# Fitting a nanobody to a putative NADPH-quinone reductase

A protein surface that mixes aromatic rings, positive charges and exposed strand backbone asks a binder to do several kinds of chemistry at once. Rings need close nonpolar contact, charges need partners or water, and buried backbone groups need hydrogen bonds. Here such a surface belonged to a putative NADPH-quinone reductase from Chitinophaga, possibly one domain of it, and the binder was a 115-residue nanobody.

Target sequence: MLHGDIEKTGINHEFAKAYRQGAEKVGATVKEIAIMDLKFLPNKQFNNQITPLEPDLLDAAEKVKWANHIVLFCTVNHDSIPAKLSGFFDRLFAPGQHYAGKSARIVSVLDEASWKEWQMNKTPTYHAIKRNVLERCRIIPVRTCTIGYVHSPENDYAKKWIAKMIAFGEKFM

Starting nanobody: EVQLVESGGGLVQAGESLRLSCAASGSTDDEDIMGWYRQPPGKQREGVAAIFGKRSKKYAESVKGRFAISKANAKNTVYLQMNSLRPEDTAVYYCKVDGEEGEYWGQGTQVTVSS

The two are predicted to dock like this:
Amino acid sequence: MLHGDIEKTGINHEFAKAYRQGAEKVGATVKEIAIMDLKFLPNKQFNNQITPLEPDLLDAAEKVKWANHIVLFCTVNHDSIPAKLSGFFDRLFAPGQHYAGKSARIVSVLDEASWKEWQMNKTPTYHAIKRNVLERCRIIPVRTCTIGYVHSPENDYAKKWIAKMIAFGEKFM
Amino acid sequence: EVQLVESGGGLVQAGESLRLSCAASGSTDDEDIMGWYRQPPGKQREGVAAIFGKRSKKYAESVKGRFAISKANAKNTVYLQMNSLRPEDTAVYYCKVDGEEGEYWGQGTQVTVSS
Repeated sequence: MLHGDIEKTGINHEFAKAYRQGAEKVGATVKEIAIMDLKFLPNKQFNNQITPLEPDLLDAAEKVKWANHIVLFCTVNHDSIPAKLSGFFDRLFAPGQHYAGKSARIVSVLDEASWKEWQMNKTPTYHAIKRNVLERCRIIPVRTCTIGYVHSPENDYAKKWIAKMIAFGEKFM
Repeated sequence: EVQLVESGGGLVQAGESLRLSCAASGSTDDEDIMGWYRQPPGKQREGVAAIFGKRSKKYAESVKGRFAISKANAKNTVYLQMNSLRPEDTAVYYCKVDGEEGEYWGQGTQVTVSS
């Protein structure tokens, strides 16, 4: 099972840890990709030459090919995909890439700023990731959930979502 | 699967009140984000109010102080109390639930506020 954190936040680490805990409890192997820590060029071409996969992207590609189930953790900040995340998808999830037989979940956490933008007709970032990245590569089903703004993992709301992440990990959902 | 049914829309005069209800079939939990969106004539859909957890509520600036969102957990129902209605509140109002299996939308209920 592949398990990655798209953006580092305190609460996203807690949800990712809970998901991993659930999966490992039932004997699954979990591999992680810290996308924001990867070193790579975002462009496929430079000076009319195709950019070869950097070591970090080669390692990530092996994890993606290996995984039966992919989990993406991200913070919903705005209506656009962060540039580094977009570059990662362009390099490893290009149109025509086939990952049939895999499933995924996108776990999106709202920050306080995201509430200021919901009254505008903005599509949450995970819609684009689901349709234009994962499903285009034949990853099906792609489940989603959105977690509201949380200051602390000790909050009762956060504890309920942590418990759900454990359950999702146990069931590969 | 969650199905959402809105009710309580209609035609009212400016300054009057309406209460919208959204009943969810199937299981919903306190941690789900539930809310109301509206689509004014010829405009894009916009967020009106949302509730998640026990007491976390958000409102569009244009409705603060006039609208109130609430939830009846025992009935899997979310309400939107709309007071001091204005003609610019005229829209189709949609209920939304975003839970562990993604988002679900109702079919919408028309609210028309005449001057």

Every structure and every effect on binding described here was computed, not measured. Residues are numbered sequentially along each chain, without an antibody numbering scheme. Each step changed the parent sequence, meaning the best design up to that point, and was compared with it.

## The CDR1 and CDR2 loops

Step 1, E31D/D32S/G99R, was expected to give a much weaker binder, and no reliable model of the complex emerged. In the parent sequence, CDR1's Glu31 had hydrogen-bonded to the target's Tyr157 and Trp161 and, like its neighbour Asp32, formed a salt bridge with target Lys164. The changes shortened one acid, removed the other and put a long cation into CDR3, where Gly99 grazed the target's Thr144–Thr146 strand. Any of them could have been responsible.

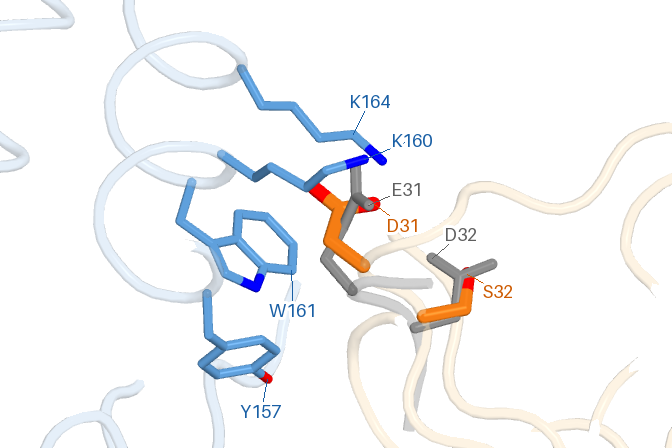
E31D and D32S near target Tyr157, Lys160, Trp161 and Lys164, with old side chains gray, new ones orange and target residues blue. In every panel, a dashed line is a polar contact in that particular model; the text goes by what most predictions agree on, which may be fewer bonds.

With F52L/Y59L/G99Y in step 2, the prediction was also a much weaker binder, with no dependable placement. CDR2's Phe52 had rested against the target's Trp115, Gly148 and Tyr157, while Tyr59 had no consistent contact. Leucine offers less flat surface to aromatic neighbours, and tyrosine needs far more room than Gly99 did, but these effects were not separated.

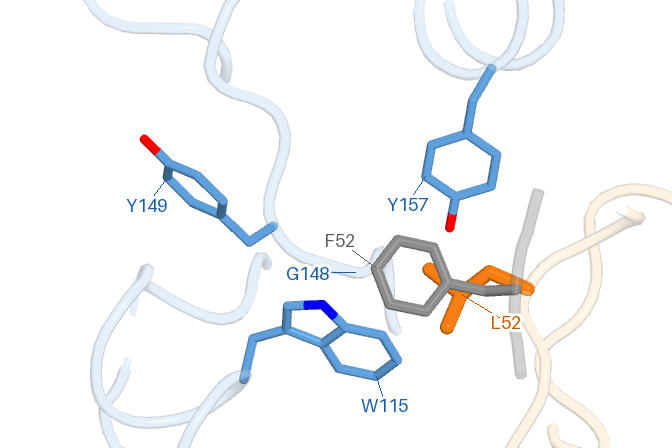
F52L beside target Trp115, Gly148, Tyr149 and Tyr157.

Step 3 introduced K58Y/Y59F/G102S, which was expected to be a stronger binder and became the parent sequence. CDR2's Lys58 had lain against target Trp115. Tyr58 kept that contact, added one with Lys116 and hydrogen-bonded to its backbone. Phe59 stayed clear of the target, and CDR3's Ser102 preserved the glycine's backbone pairing with target Thr144.

Elsewhere, binder Glu101 gained a salt bridge to target Arg143, while binder Asp30 lost its bridge to Lys160 and Asp98 its hydrogen bond to Thr146. Removing a positive charge next to the target's Lys116 may have helped, though no change could be credited alone.

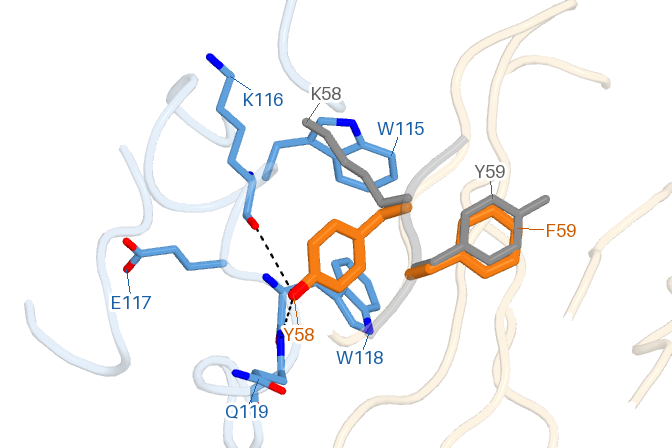
K58Y and Y59F with the target's Trp115–Gln119 stretch.

## CDR3 and the charged surface

I33V/A50D/E101Y, in step 4, was expected to bind much more weakly and could not be positioned with confidence. Binder Ile33 and Ala50 had both touched the target's Trp115 and Trp118, so the first two changes trimmed a nonpolar contact and brought a carboxylate up to the rings. Tyrosine at 101 also could not reproduce the salt bridge to target Arg143. Each was a plausible cost.

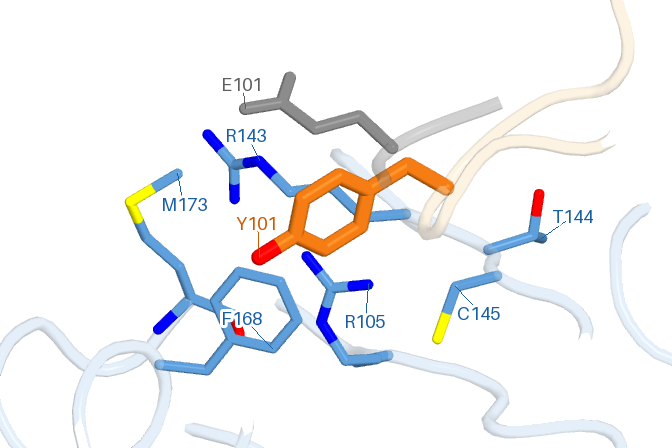
E101Y, laid onto the parent's pose, near target Arg105, Arg143, Thr144, Cys145, Phe168 and Met173.

Step 5 made E100Y alone, and a weaker binder was predicted. CDR3's Glu100 had touched the target's Phe168 and Lys164, forming a salt bridge with the latter. Tyr100 kept the Phe168 contact and the backbone hydrogen bond to target Arg105, and it reached Met173, but it gave up Lys164. The extra nonpolar contact apparently did not repay the lost charge pair, even with binder Asp30 regaining its bridge to Lys160.

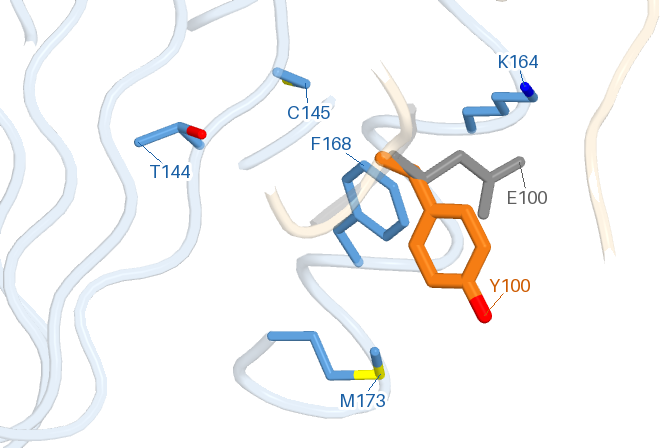
E100Y among target Thr144, Cys145, Lys164, Phe168 and Met173.

For step 6, D30R/S56V/S102T, the expectation was a much weaker binder, and the modelled complex was unreliable. Binder Asp30 had only brushed target Tyr157 and Lys160, Ser56 had skimmed Trp115, and Ser102 had paired with Thr144 through its backbone. Arginine might have been repelled by the lysine, or threonine's branch might have crowded the pairing, but the contacts did not settle it.

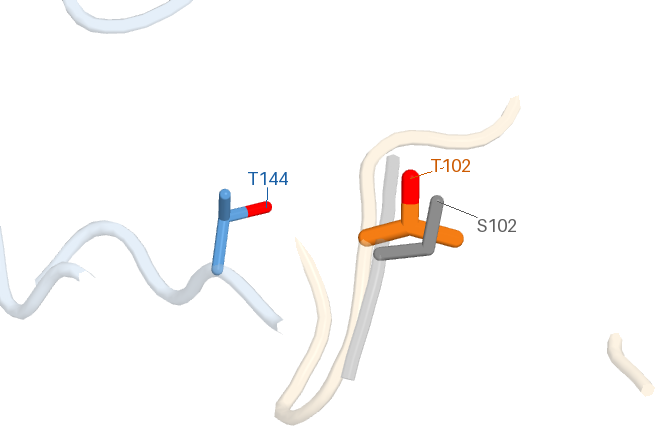
S102T next to target Thr144.

D29Q in step 7 left the expected binding about the same, so it was not kept. CDR1's Asp29 had formed a salt bridge with target Lys164, which the neutral Gln29 hardly reached. Meanwhile, the bridge to target Lys160 passed from binder Glu31 to Asp30. With other acids around both lysines, the charge at 29 seemed dispensable.

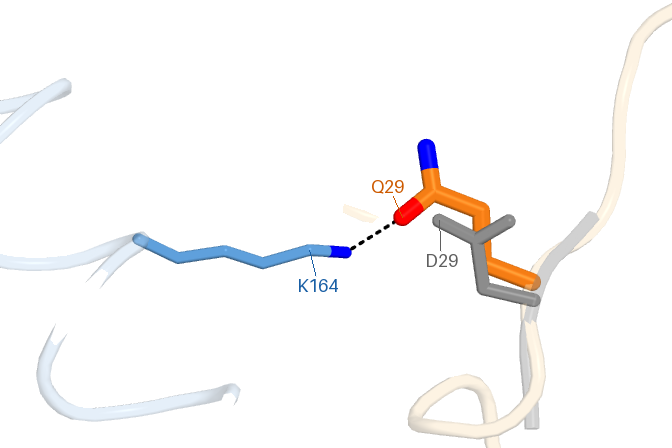
D29Q beside target Lys164.

## Around the target's tryptophans

Step 8, I33L/A50L/D98E, was expected to yield a weaker binder. Leu33 kept the isoleucine's contact with target Thr146 but exchanged Trp115 and Trp118 for Leu110. Leu50 touched Trp115 but no longer Trp118, and binder Phe52 lost Trp115 too. In CDR3, Glu98 retained the hydrogen bond to target Tyr126 and added one to Thr146. Poorer nesting against the tryptophans may have outweighed that new bond.

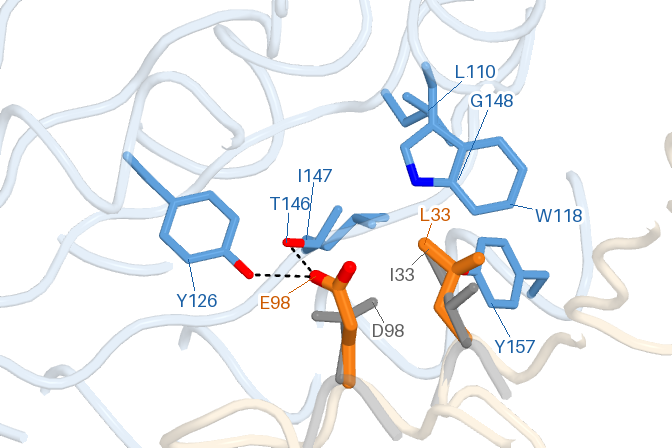
I33L and D98E with target Leu110, Trp118, Tyr126, Thr146–Gly148 and Tyr157.

G53W/Y58P/G99A followed in step 9 and was expected to be a much weaker binder, lacking any trustworthy bound arrangement. Binder Gly53 had sat just within reach of target Tyr157, and Gly99 beside the Thr144–Thr146 strand, so added side chains could have clashed or altered the loops. Proline at 58 replaced the ring lying against target Trp115 and Lys116, and could also have distorted the binder's backbone.

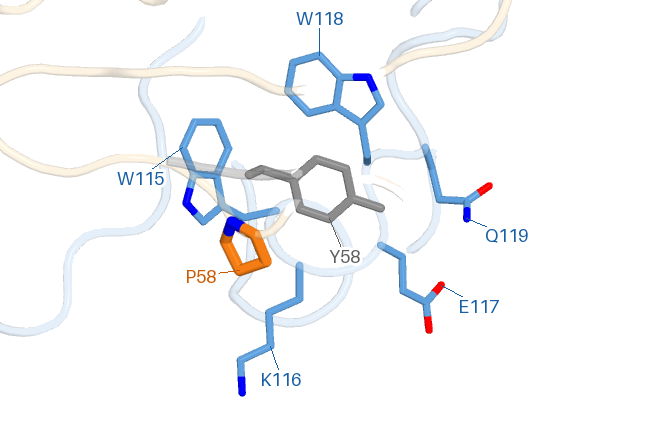
Y58P alongside target residues Trp115 to Gln119.

In step 10, I33Y by itself was enough to make the expected binding much weaker, with no convincing complex. Binder Ile33 had fitted among the target's Trp115, Trp118 and Thr146. A long, rigid ring with a polar tip probably could not be accommodated there.

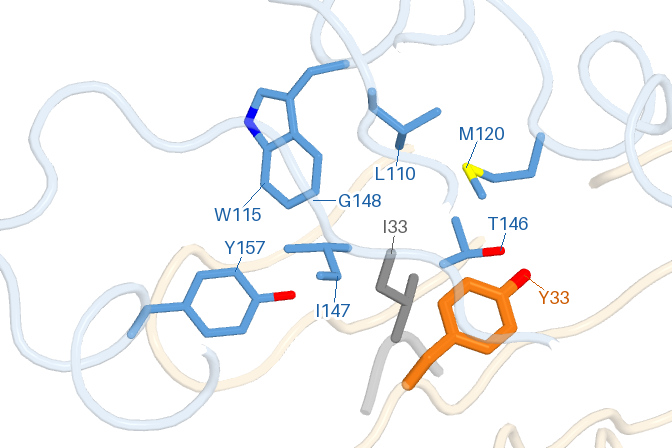
I33Y amid target Leu110, Trp115, Met120, Thr146–Gly148 and Tyr157.

A much weaker binder was likewise predicted for E31V in step 11, and its placement was uncertain. Binder Glu31 had lain along the target's Tyr157, Lys160, Trp161 and Lys164, bridging to both lysines while its backbone hydrogen-bonded to the two aromatic residues. Valine has neither the reach nor the charge, and branching near the backbone might have disturbed those bonds. Needing both length and charge would also fit step 1, where aspartate appeared among other changes.

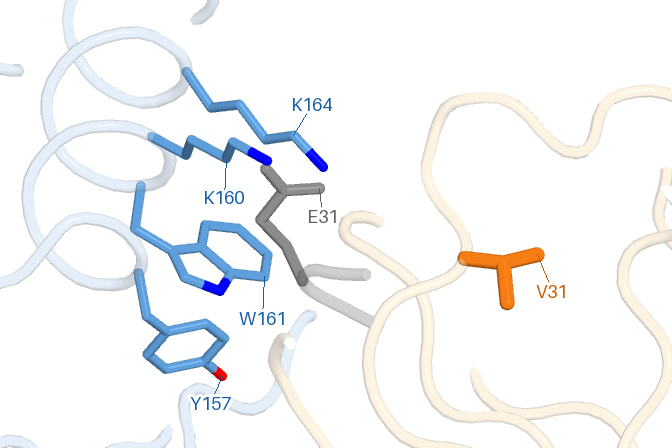
E31V, overlaid on the parent's pose, with target Tyr157, Lys160, Trp161 and Lys164.

Step 12 combined A50R/S56A/G99P and was expected to bind much more weakly, again without a credible complex. Binder Ala50, whose methyl group had met target Trp115 and Trp118, became large and charged. Gly99 became the most constrained residue, while Ser56, only lightly engaged with Trp115, lost its hydroxyl. Crowding at 50 or strain at 99 seemed likelier causes, but neither was isolated.

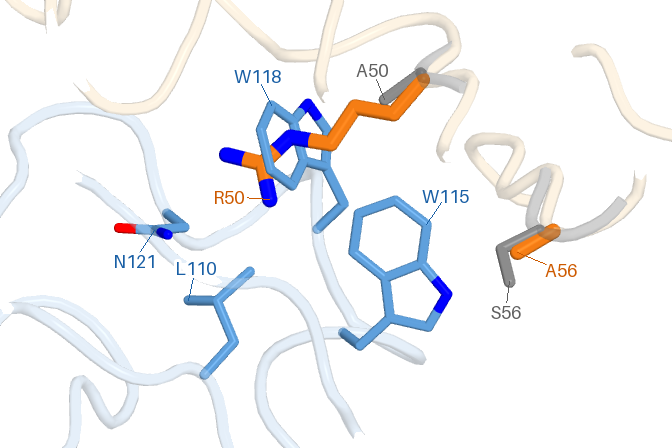
A50R and S56A, superimposed on the parent's pose, near target Leu110, Trp115, Trp118 and Asn121.

## CDR2 and the central strand

Y58N, in step 13, was expected to produce a stronger binder, and it became the parent sequence. Asn58 still lay against target Trp115 but gave up the tyrosine's contact and hydrogen bond with Lys116. The contacts at this position did not explain the gain. A compact side chain may have let the surrounding surfaces settle together, and the Lys116 bond was evidently not essential.

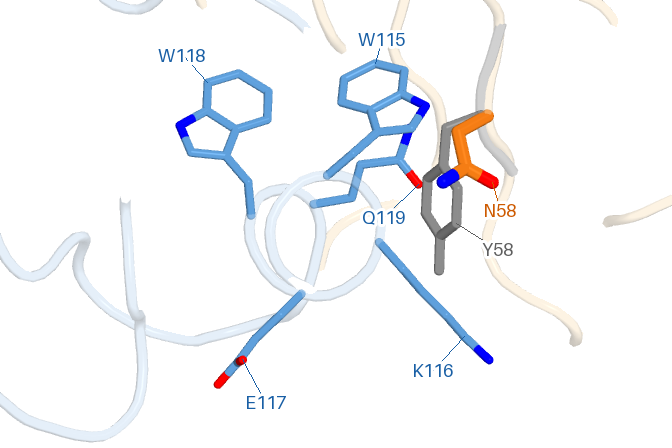
Y58N facing target Trp115, Lys116, Glu117, Trp118 and Gln119.

Step 14, G53R/D98N/E101P, was expected to be a much weaker binder. Arg53 only skimmed the target's Asn155–Tyr157 stretch. Asn98 traded the aspartate's hydrogen bond to target Tyr126 for one to the Thr146 backbone and touched Trp161. Pro101 contacted target Arg105, Arg143 and Met173, but lost the Arg143 salt bridge and the backbone pairing with Thr144, consistent with proline having neither a charge nor a backbone NH. Binder Glu31 also lost its hydrogen bonds to Tyr157 and Trp161, suggesting that the disruption spread beyond CDR3.

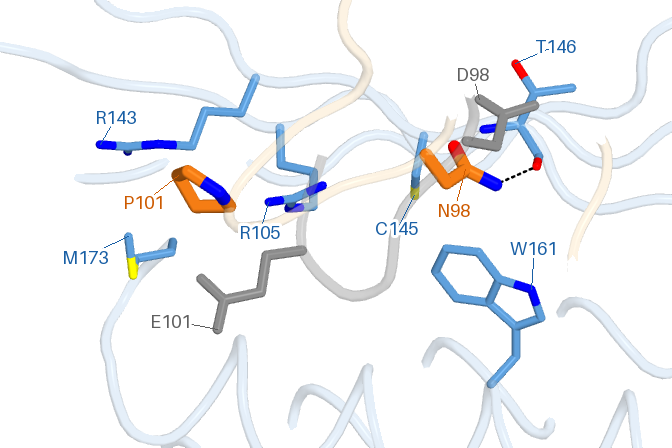
E101P and D98N, with the old binder laid onto the new pose, near target Arg105, Arg143, Cys145, Thr146, Trp161 and Met173.

N58G in step 15 gave what was expected to be a weaker binder. Where Asn58 had rested on target Trp115, glycine made only glancing contact with Trp115 and Trp118. The binder's framework Gly47 also lost a backbone hydrogen bond with target Gln119, and Phe52 lost contact with Tyr149. Smaller was therefore not simply better at 58, where some side chain seemed to help seat this face.

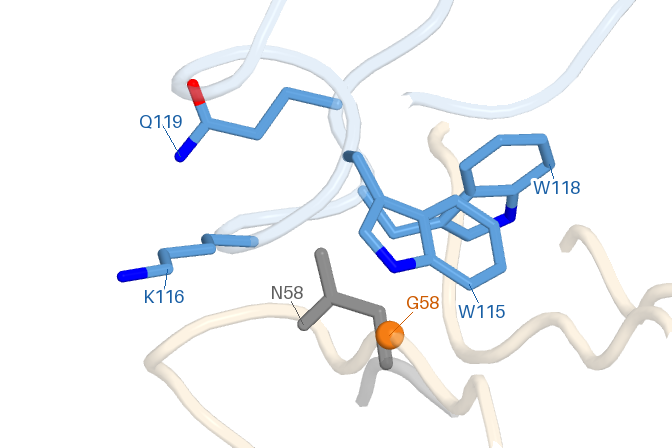
N58G near target Trp115, Lys116, Trp118 and Gln119.

The prediction for step 16, I33M, was a weaker binder. In this parent sequence, Ile33 leaned on target Thr146, and methionine added contacts with Leu110 and Trp115. Binder Asp32 gained a salt bridge to target Lys164, while Glu31 lost its bridge to Lys160. The added contacts did not translate into a gain, perhaps because the longer, flexible chain braced CDR1 less well than isoleucine.

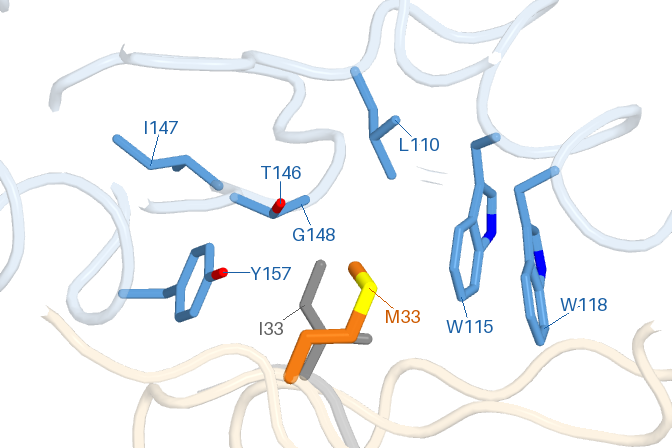
I33M surrounded by target Leu110, Trp115, Trp118, Thr146–Gly148 and Tyr157.

## What the target asks of a binder

The best design came from step 13 and carried K58N/Y59F/G102S relative to the start. It was expected to be a much stronger binder than the starting nanobody, and its interface was modelled with confidence.

Resulting sequence: EVQLVESGGGLVQAGESLRLSCAASGSTDDEDIMGWYRQPPGKQREGVAAIFGKRSKNFAESVKGRFAISKANAKNTVYLQMNSLRPEDTAVYYCKVDGEESEYWGQGTQVTVSS

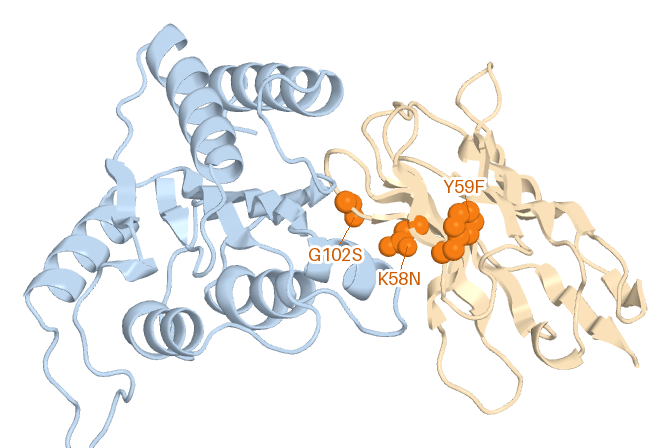
The whole complex, with the target pale blue, the binder pale orange and side chains that differ from the start as orange spheres.

The predictions favored acids facing the target's basic residues, especially binder Glu31 between Lys160 and Lys164 and Glu100 beside Lys164. Asp29 mattered little. Around the target's Trp115, they favored a compact, branched Ile33 and a modest polar Asn58 over the alternatives tried. A small Ala50 and an aromatic Phe52 completed that patch, although both were changed only in combinations.

In CDR3, the favored design paired the backbones of Glu101 and Ser102 with target Thr144, bridged Glu101 to Arg143, and hydrogen-bonded Asp98 and Glu103 to Tyr126. Every variant replacing Gly53 or Gly99 was predicted to be much weaker, so keeping both was prudent, though neither was tested alone. Overall, the predictions argued against trading the acids at 31 and 100 for uncharged bulk, enlarging position 33, stripping the side chain from 58, or placing proline where CDR3 meets the target's strand.